Q: What surface does the binder cover? The target is a bacterial peptidyl-prolyl cis-trans isomerase, and the design is a 67-residue minibinder.

Target: MKRKLITCVRNISLRFTIKKVTLNTLLLLMLCVPQMSNAQETVTTSSGLIISDQTIGNGAEAEAGQNVAVHYTGWLYENGSKGKKFDSSVDRNQVFSFPLGAGRVIPGWDEGVQGMKIGGKRTLIIPSNLAYGPSGAGGVIPPNATLLFEIELIEIR

Starting binder: MFEEADEDTYYAPYEDDDGEYYIVLIRDENGELRPAIGRPYIDEDGKLKFFPKFAMNTSGIEFEVEE

Backbone model:
Amino acid sequence: MKRKLITCVRNISLRFTIKKVTLNTLLLLMLCVPQMSNAQETVTTSSGLIISDQTIGNGAEAEAGQNVAVHYTGWLYENGSKGKKFDSSVDRNQVFSFPLGAGRVIPGWDEGVQGMKIGGKRTLIIPSNLAYGPSGAGGVIPPNATLLFEIELIEIR
Amino acid sequence: MFEEADEDTYYAPYEDDDGEYYIVLIRDENGELRPAIGRPYIDEDGKLKFFPKFAMNTSGIEFEVEE
């Protein structure tokens, strides 16, 4: 039979807007959606991390405290474009797993991988203070380098 | 603590869940040792080498260089 199980979930402010559906509300949504969606998947966070989503995944969302598996490729970011490629899990056909939010990866990853959904693809442009800073790394990443990573979330374990 | 793989590469165990990573110190073009986290492999000449994982955080790694 008919059942009206309206689960009162958190953050239902948008549902109030829906209940007041009018022609004006639809017009406002159309006008706002392009501007809200004009993120073209590019956002700069307060830390200076630049995030651009190429693909929004359909699966579960990655949160701090979870172990995640990703494919990634990393480049030096020079003059507004990809420079030297320094690493790739795709080239080795081997996913990289890590505990998210635990400081096991550079800070830009711990911030930037959160909120990805399984199957999602995200570009991170990471300023040096969220990467390796003045120390650089392994003789390949120079001091004060900005990095670009393309990351695909494969699994939450 | 660190063992020498060659004159430009030193390594020590890294604590991880899989036990497969090493702390690697690699000399850059200026002669400075720079830390990375990497996986070991043996090349075709039988020499120990490392694949760095340049997503892994090195900020807590301390080492002393003799002179």

A: It covers a pocket lined by target Phe86, Phe96, Ile106, Trp109 and Tyr132, with Arg92, Arg104 and a glycine-rich loop around it. Binder residues 54 to 58 form a loop across this pocket. Every structure and outcome here is a model's prediction, unverified by experiment.

Q: How does the opening round, p.Phe54Tyr/p.Asn57Tyr, fare?

A: Binder Phe54 nestles among target residues including Phe86, Val140 and Ile141, while Asn57 hydrogen-bonds to the target backbone at Gly103 and Arg104. The pair is predicted to be very harmful, and no reliable placement emerges. A buried hydroxyl or a bulky ring at 57 could be responsible.

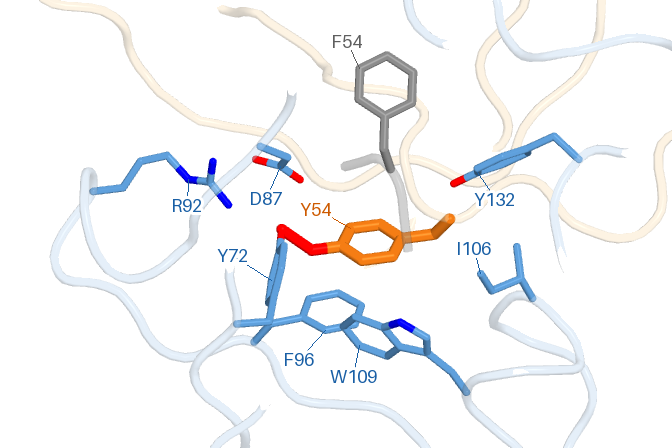
p.Phe54Tyr, with the old side chain gray, the new one orange, and target residues including Tyr72, Asp87 and Trp109 blue. These views use one predicted model apiece and draw its polar contacts as dashes; a bond that most other predictions lack is treated as absent in the text.

Q: What about p.Glu15Met/p.Pro52Asn?

A: Binder Glu15 only grazes target Arg104, as Pro52 does target Asp87. The variant scores far below the start, and its position is uncertain. Such light contacts don't explain that, though proline may brace the adjoining loop.

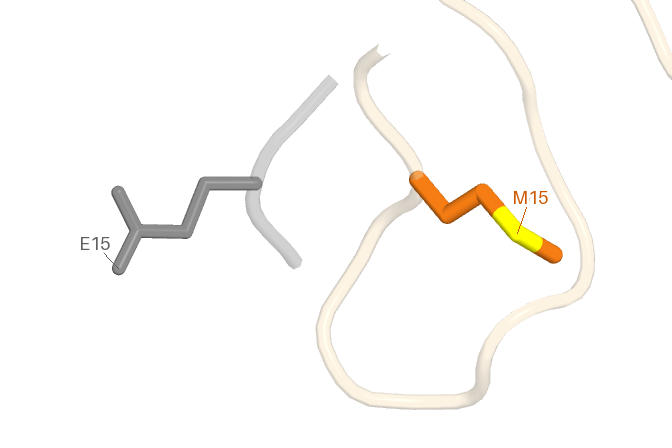
p.Glu15Met, with the variant overlaid on the earlier pose.

Q: And p.Tyr14Ser/p.Pro35Val?

A: Binder Tyr14 rests against target Arg104, and Pro35 shares a backbone hydrogen bond with target Gly138. This design is much less likely to bind, by the model, which cannot place it confidently. Serine may be too small to cover the arginine, or valine may disturb the backbone pairing.

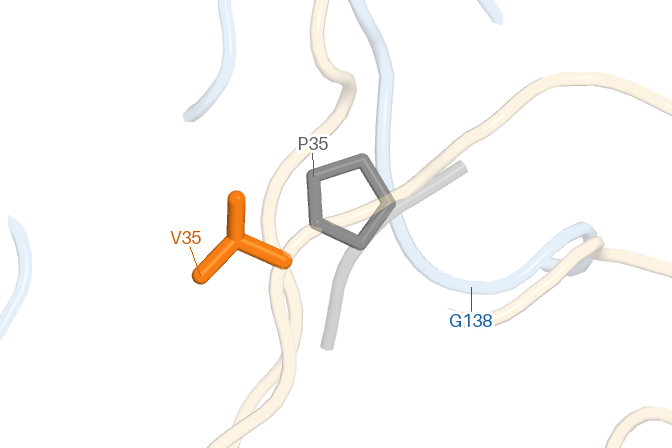
p.Pro35Val overlaid on the earlier pose, beside target Gly138.

Q: What does p.Glu15Ser/p.Asp28Ile do?

A: These binder acids brush target Arg104 and Gly139, respectively. Replacing them is computed to be strongly unfavorable, leaving no dependable pose. Losing negative charge near an arginine-bearing surface might matter, but the contacts say little.

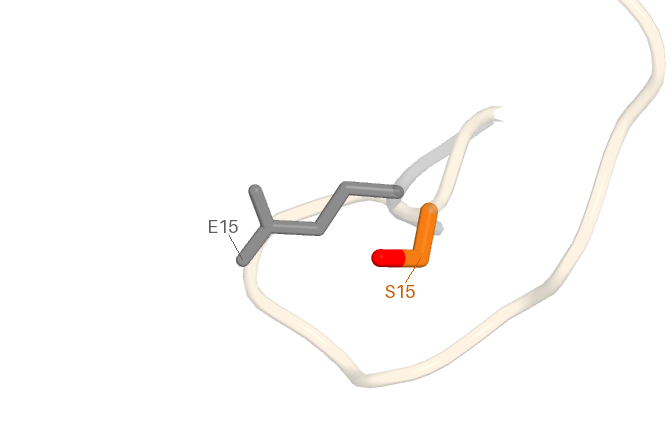
The binder's p.Glu15Ser change in close-up.

Q: And p.Ala36Trp alone?

A: Binder Ala36 scarcely reaches target Gly138. Tryptophan is far inferior by the score, and the complex becomes uncertain. There is probably no room for a large ring so near the target's loop.

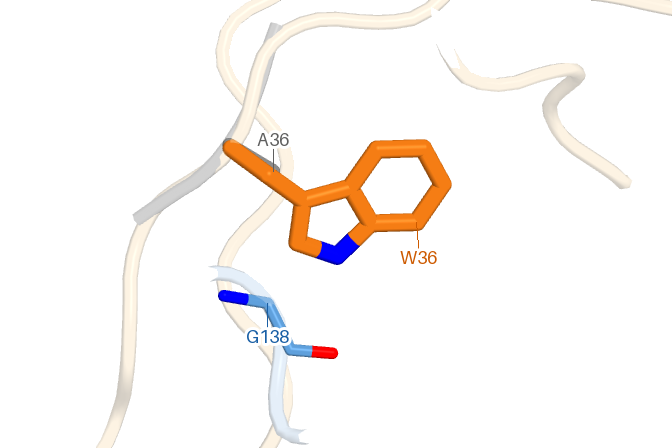
p.Ala36Trp overlaid on the earlier pose, beside target Gly138.

Q: What happens with p.Phe51Glu?

A: Binder Phe51, on a strand, has no lasting contact with the target. The change is predicted to be helpful and enters the working design. Glu51 lies against target Arg92 and forms a salt bridge, apparently putting an idle position to use through complementary charge.

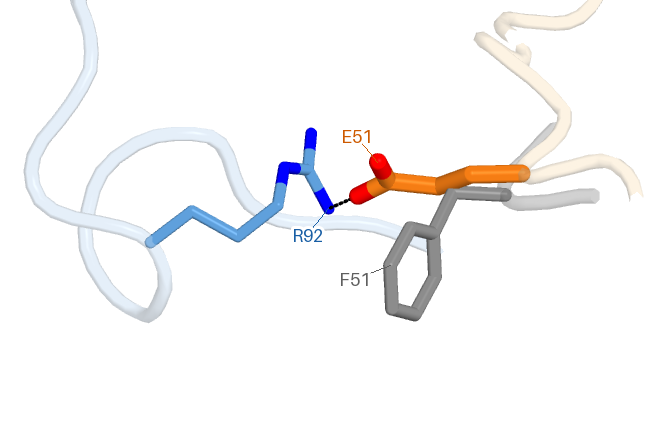
p.Phe51Glu with target Arg92.

Q: How about p.Tyr14Gln/p.Glu51Gln?

A: Binder Tyr14 leans on target Arg104, and Glu51 holds that new salt bridge. The result scores far below the working design. The binder shifts, Gln14 makes no steady contact, and binder Met56 leaves Arg104. Gln51 still touches Arg92 but cannot pair charges with it. Loosening at either arginine could account for the drop.

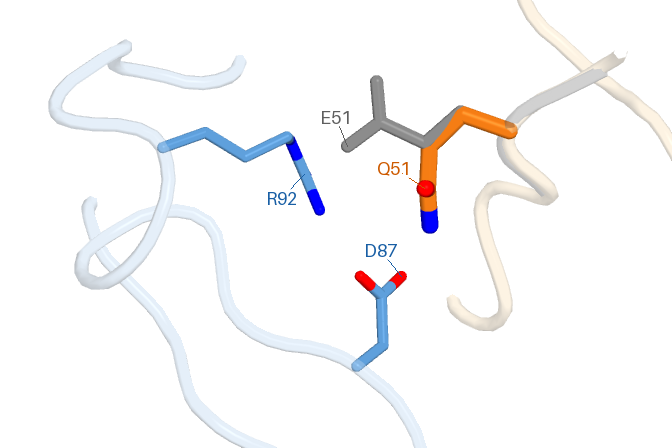
p.Glu51Gln near target Asp87 and Arg92, with the old binder overlaid on the new pose.

Q: What does the model make of p.Arg39Tyr?

A: Binder Arg39 hydrogen-bonds to target Gln94. The swap is computed to be highly unfavorable. Tyr39 finds no stable partner, and binder Met56 slips off target Arg104. Contacts gained elsewhere, including a salt bridge from binder Asp18 to Arg104, don't compensate, suggesting that arginine's long polar reach matters here.

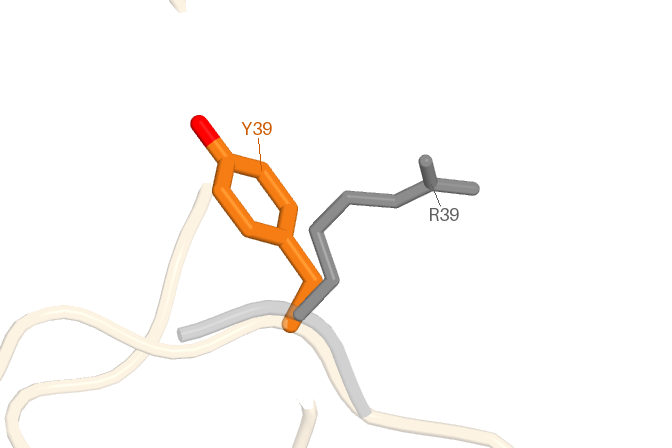
p.Arg39Tyr, with the old binder overlaid on the new pose.

Q: And p.Asn57Trp?

A: Besides its hydrogen bonds, binder Asn57 touches target Val105 and Ile106. Tryptophan is inferior by the score. It keeps those contacts and the Arg104 backbone bond and lies against target Gly103 and Pro107, but loses the hydrogen bond to Gly103. Binder Phe54 and Thr58 also lose packing against target Asp87 and Tyr132, respectively. Added bulk seems a poor trade for a precise polar fit.

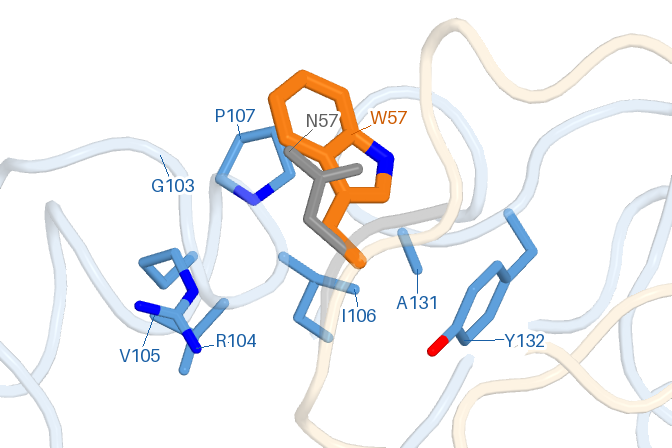
p.Asn57Trp with target Gly103 through Pro107, Ala131 and Tyr132.

Q: What comes of p.Phe54Val/p.Asn57Met?

A: Binder Phe54 occupies the hydrophobic patch by target Phe86, and Asn57 bonds to the target backbone. Together the changes are predicted to be severely harmful, with no trustworthy pose. Valine probably underfills the patch, and methionine lacks asparagine's amide, but their effects can't be separated.

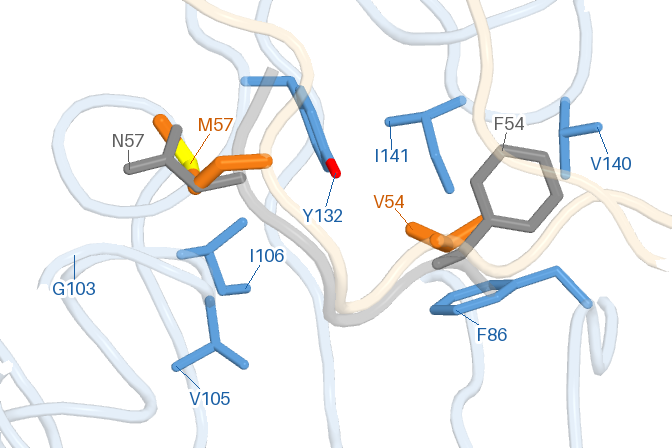
p.Phe54Val/p.Asn57Met amid target residues including Phe86, Gly103, Ile106 and Ile141.

Q: What about p.Ala55Leu/p.Met56Arg?

A: Binder Ala55 touches target Trp109 and pairs backbones with Ile106. Binder Met56 contacts target Phe96 and Arg104, while its backbone bonds to Tyr132. By the model, this variant is far less likely to bind, and its placement is unresolved. Leucine may crowd the pocket, or the new arginine may repel Arg104.

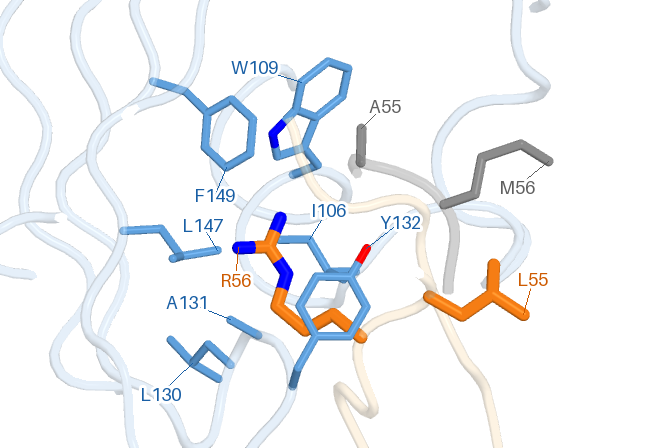
p.Ala55Leu/p.Met56Arg overlaid on the earlier pose, near target Ile106, Trp109, Tyr132 and Phe149.

Q: And p.Met56Val by itself?

A: Binder Met56 spans target Phe96 and Arg104. Valine scores far below it and yields no convincing complex. A short, branched side chain probably cannot match methionine's flexible reach.

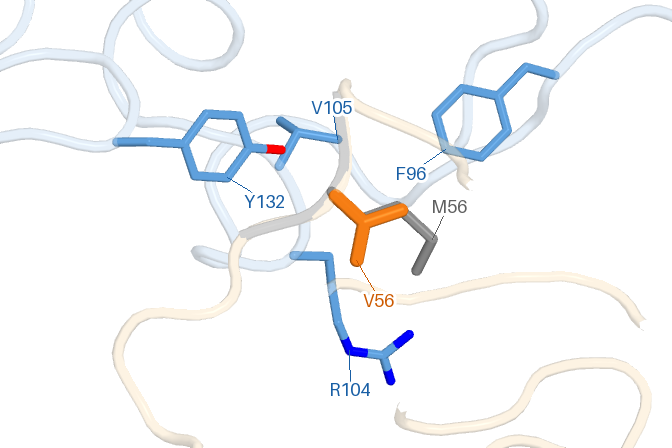
p.Met56Val with target Phe96, Arg104, Val105 and Tyr132.

Q: How does p.Arg34Glu/p.Arg39Glu turn out?

A: Binder Arg34 hydrogen-bonds to the backbone of target Ser135 and lies along Ala137 and Gly138; binder Arg39 bonds to target Gln94. The double reversal is computed to be very unfavorable. Glu34 touches target Gly138 and Gly139 without the Ser135 bond, Glu39 hardly reaches Gln94, and binder Ile26 leaves Gly138. Glutamate is shorter and cannot donate hydrogen bonds as arginine does, which likely contributes.

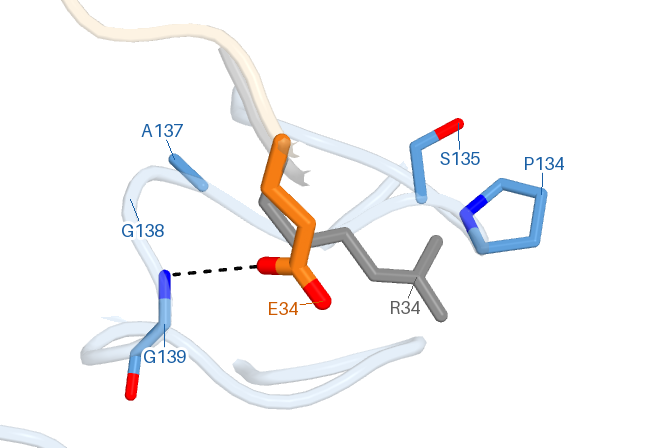
p.Arg34Glu with target Pro134, Ser135 and Ala137 through Gly139.

Q: What about p.Ile26Gln/p.Lys53Tyr?

A: Binder Ile26 touches target Gly138, and Lys53 puts a positive charge near target Arg92. This pair is superior by the score, and both join the working design. Gln26 keeps the Gly138 contact, while Tyr53 hydrogen-bonds to Arg92 and rests against it and target Phe96. Binder Arg34 also gains contact with target Gly136 and Pro143. Exchanging repulsion for a polar aromatic fit is a plausible reason, though neither change is tested alone.

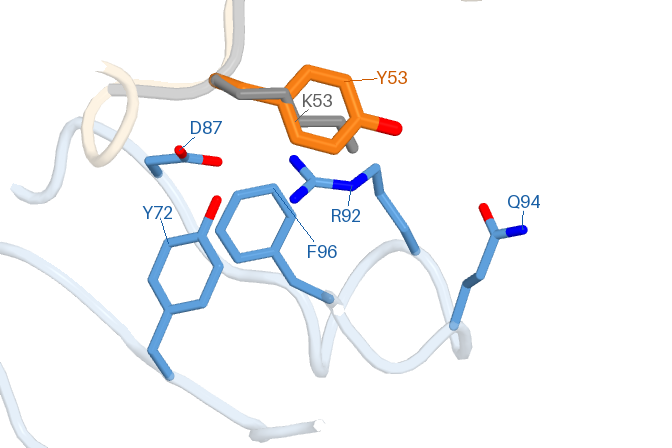
p.Lys53Tyr with target Tyr72, Asp87, Arg92, Gln94 and Phe96.

Q: And p.Met1Gln/p.Gly38Ala?

A: Neither binder residue touches the target consistently. The variant scores above the working design, so both changes are kept. The new residues make no steady contact either, leaving the gain unexplained at the interface. Alanine might stiffen its strand.

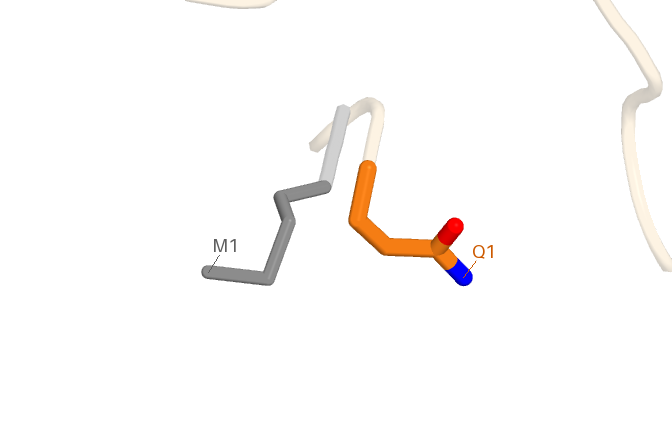
The binder's p.Met1Gln change in close-up.

Q: What happens with p.Phe54Met/p.Met56His?

A: Binder Phe54 sits against target Phe86, Val140 and Ile141, and Met56 against target Phe96 and Arg104. The combination is predicted to be very harmful, and the binder has no assured position. Methionine may lack the flat shape suited to 54, and histidine may be too polar or rigid for 56.

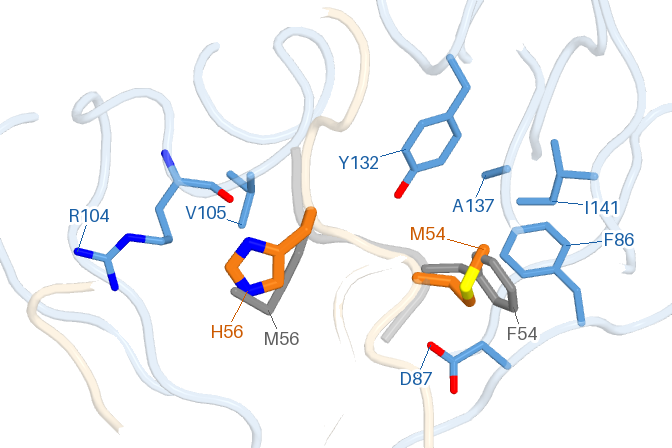
p.Phe54Met/p.Met56His overlaid on the earlier pose, near target Phe86, Arg104, Tyr132 and Ile141.

Q: Which design comes out best overall?

A: The one carrying p.Met1Gln/p.Ile26Gln/p.Gly38Ala/p.Phe51Glu/p.Lys53Tyr. It scores far above the start, and its interface is predicted with confidence.

Final binder: QFEEADEDTYYAPYEDDDGEYYIVLQRDENGELRPAIARPYIDEDGKLKFEPYFAMNTSGIEFEVEE

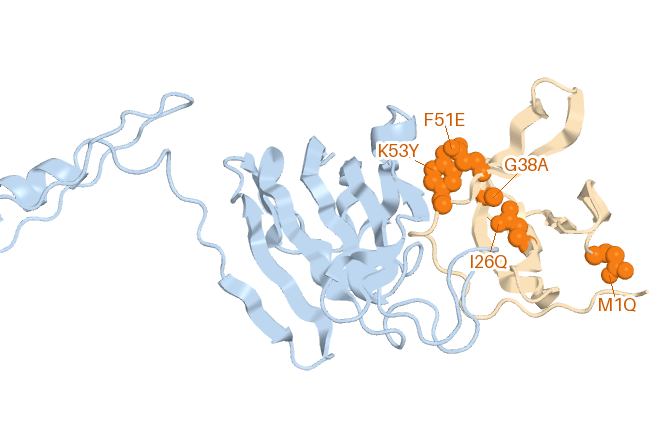
The whole final complex, with the target pale blue, the binder pale orange, and side chains that differ from the start as orange spheres.

Q: So what does this target want from a binder?

A: The predictions favor keeping the binder's central loop: aromatic Phe54 against the hydrophobic patch, small Ala55 by target Trp109, flexible Met56 between target Phe96 and Arg104, and the Asn57 amide at the target backbone. Only 56 and 57 are changed alone, so the case for 54 and 55 is less direct.

Around that loop, they favor an acid at binder position 51 and probably tyrosine at 53, both facing target Arg92. They also favor keeping binder Arg39 for target Gln94 and, judging from paired changes, Tyr14 for target Arg104, with Arg34 and Pro35 along the target's glycine-rich loop. They argue against bulky rings at binder positions 36 and 57, a short branched residue at 56, and reversing the charges at 34 and 39 together.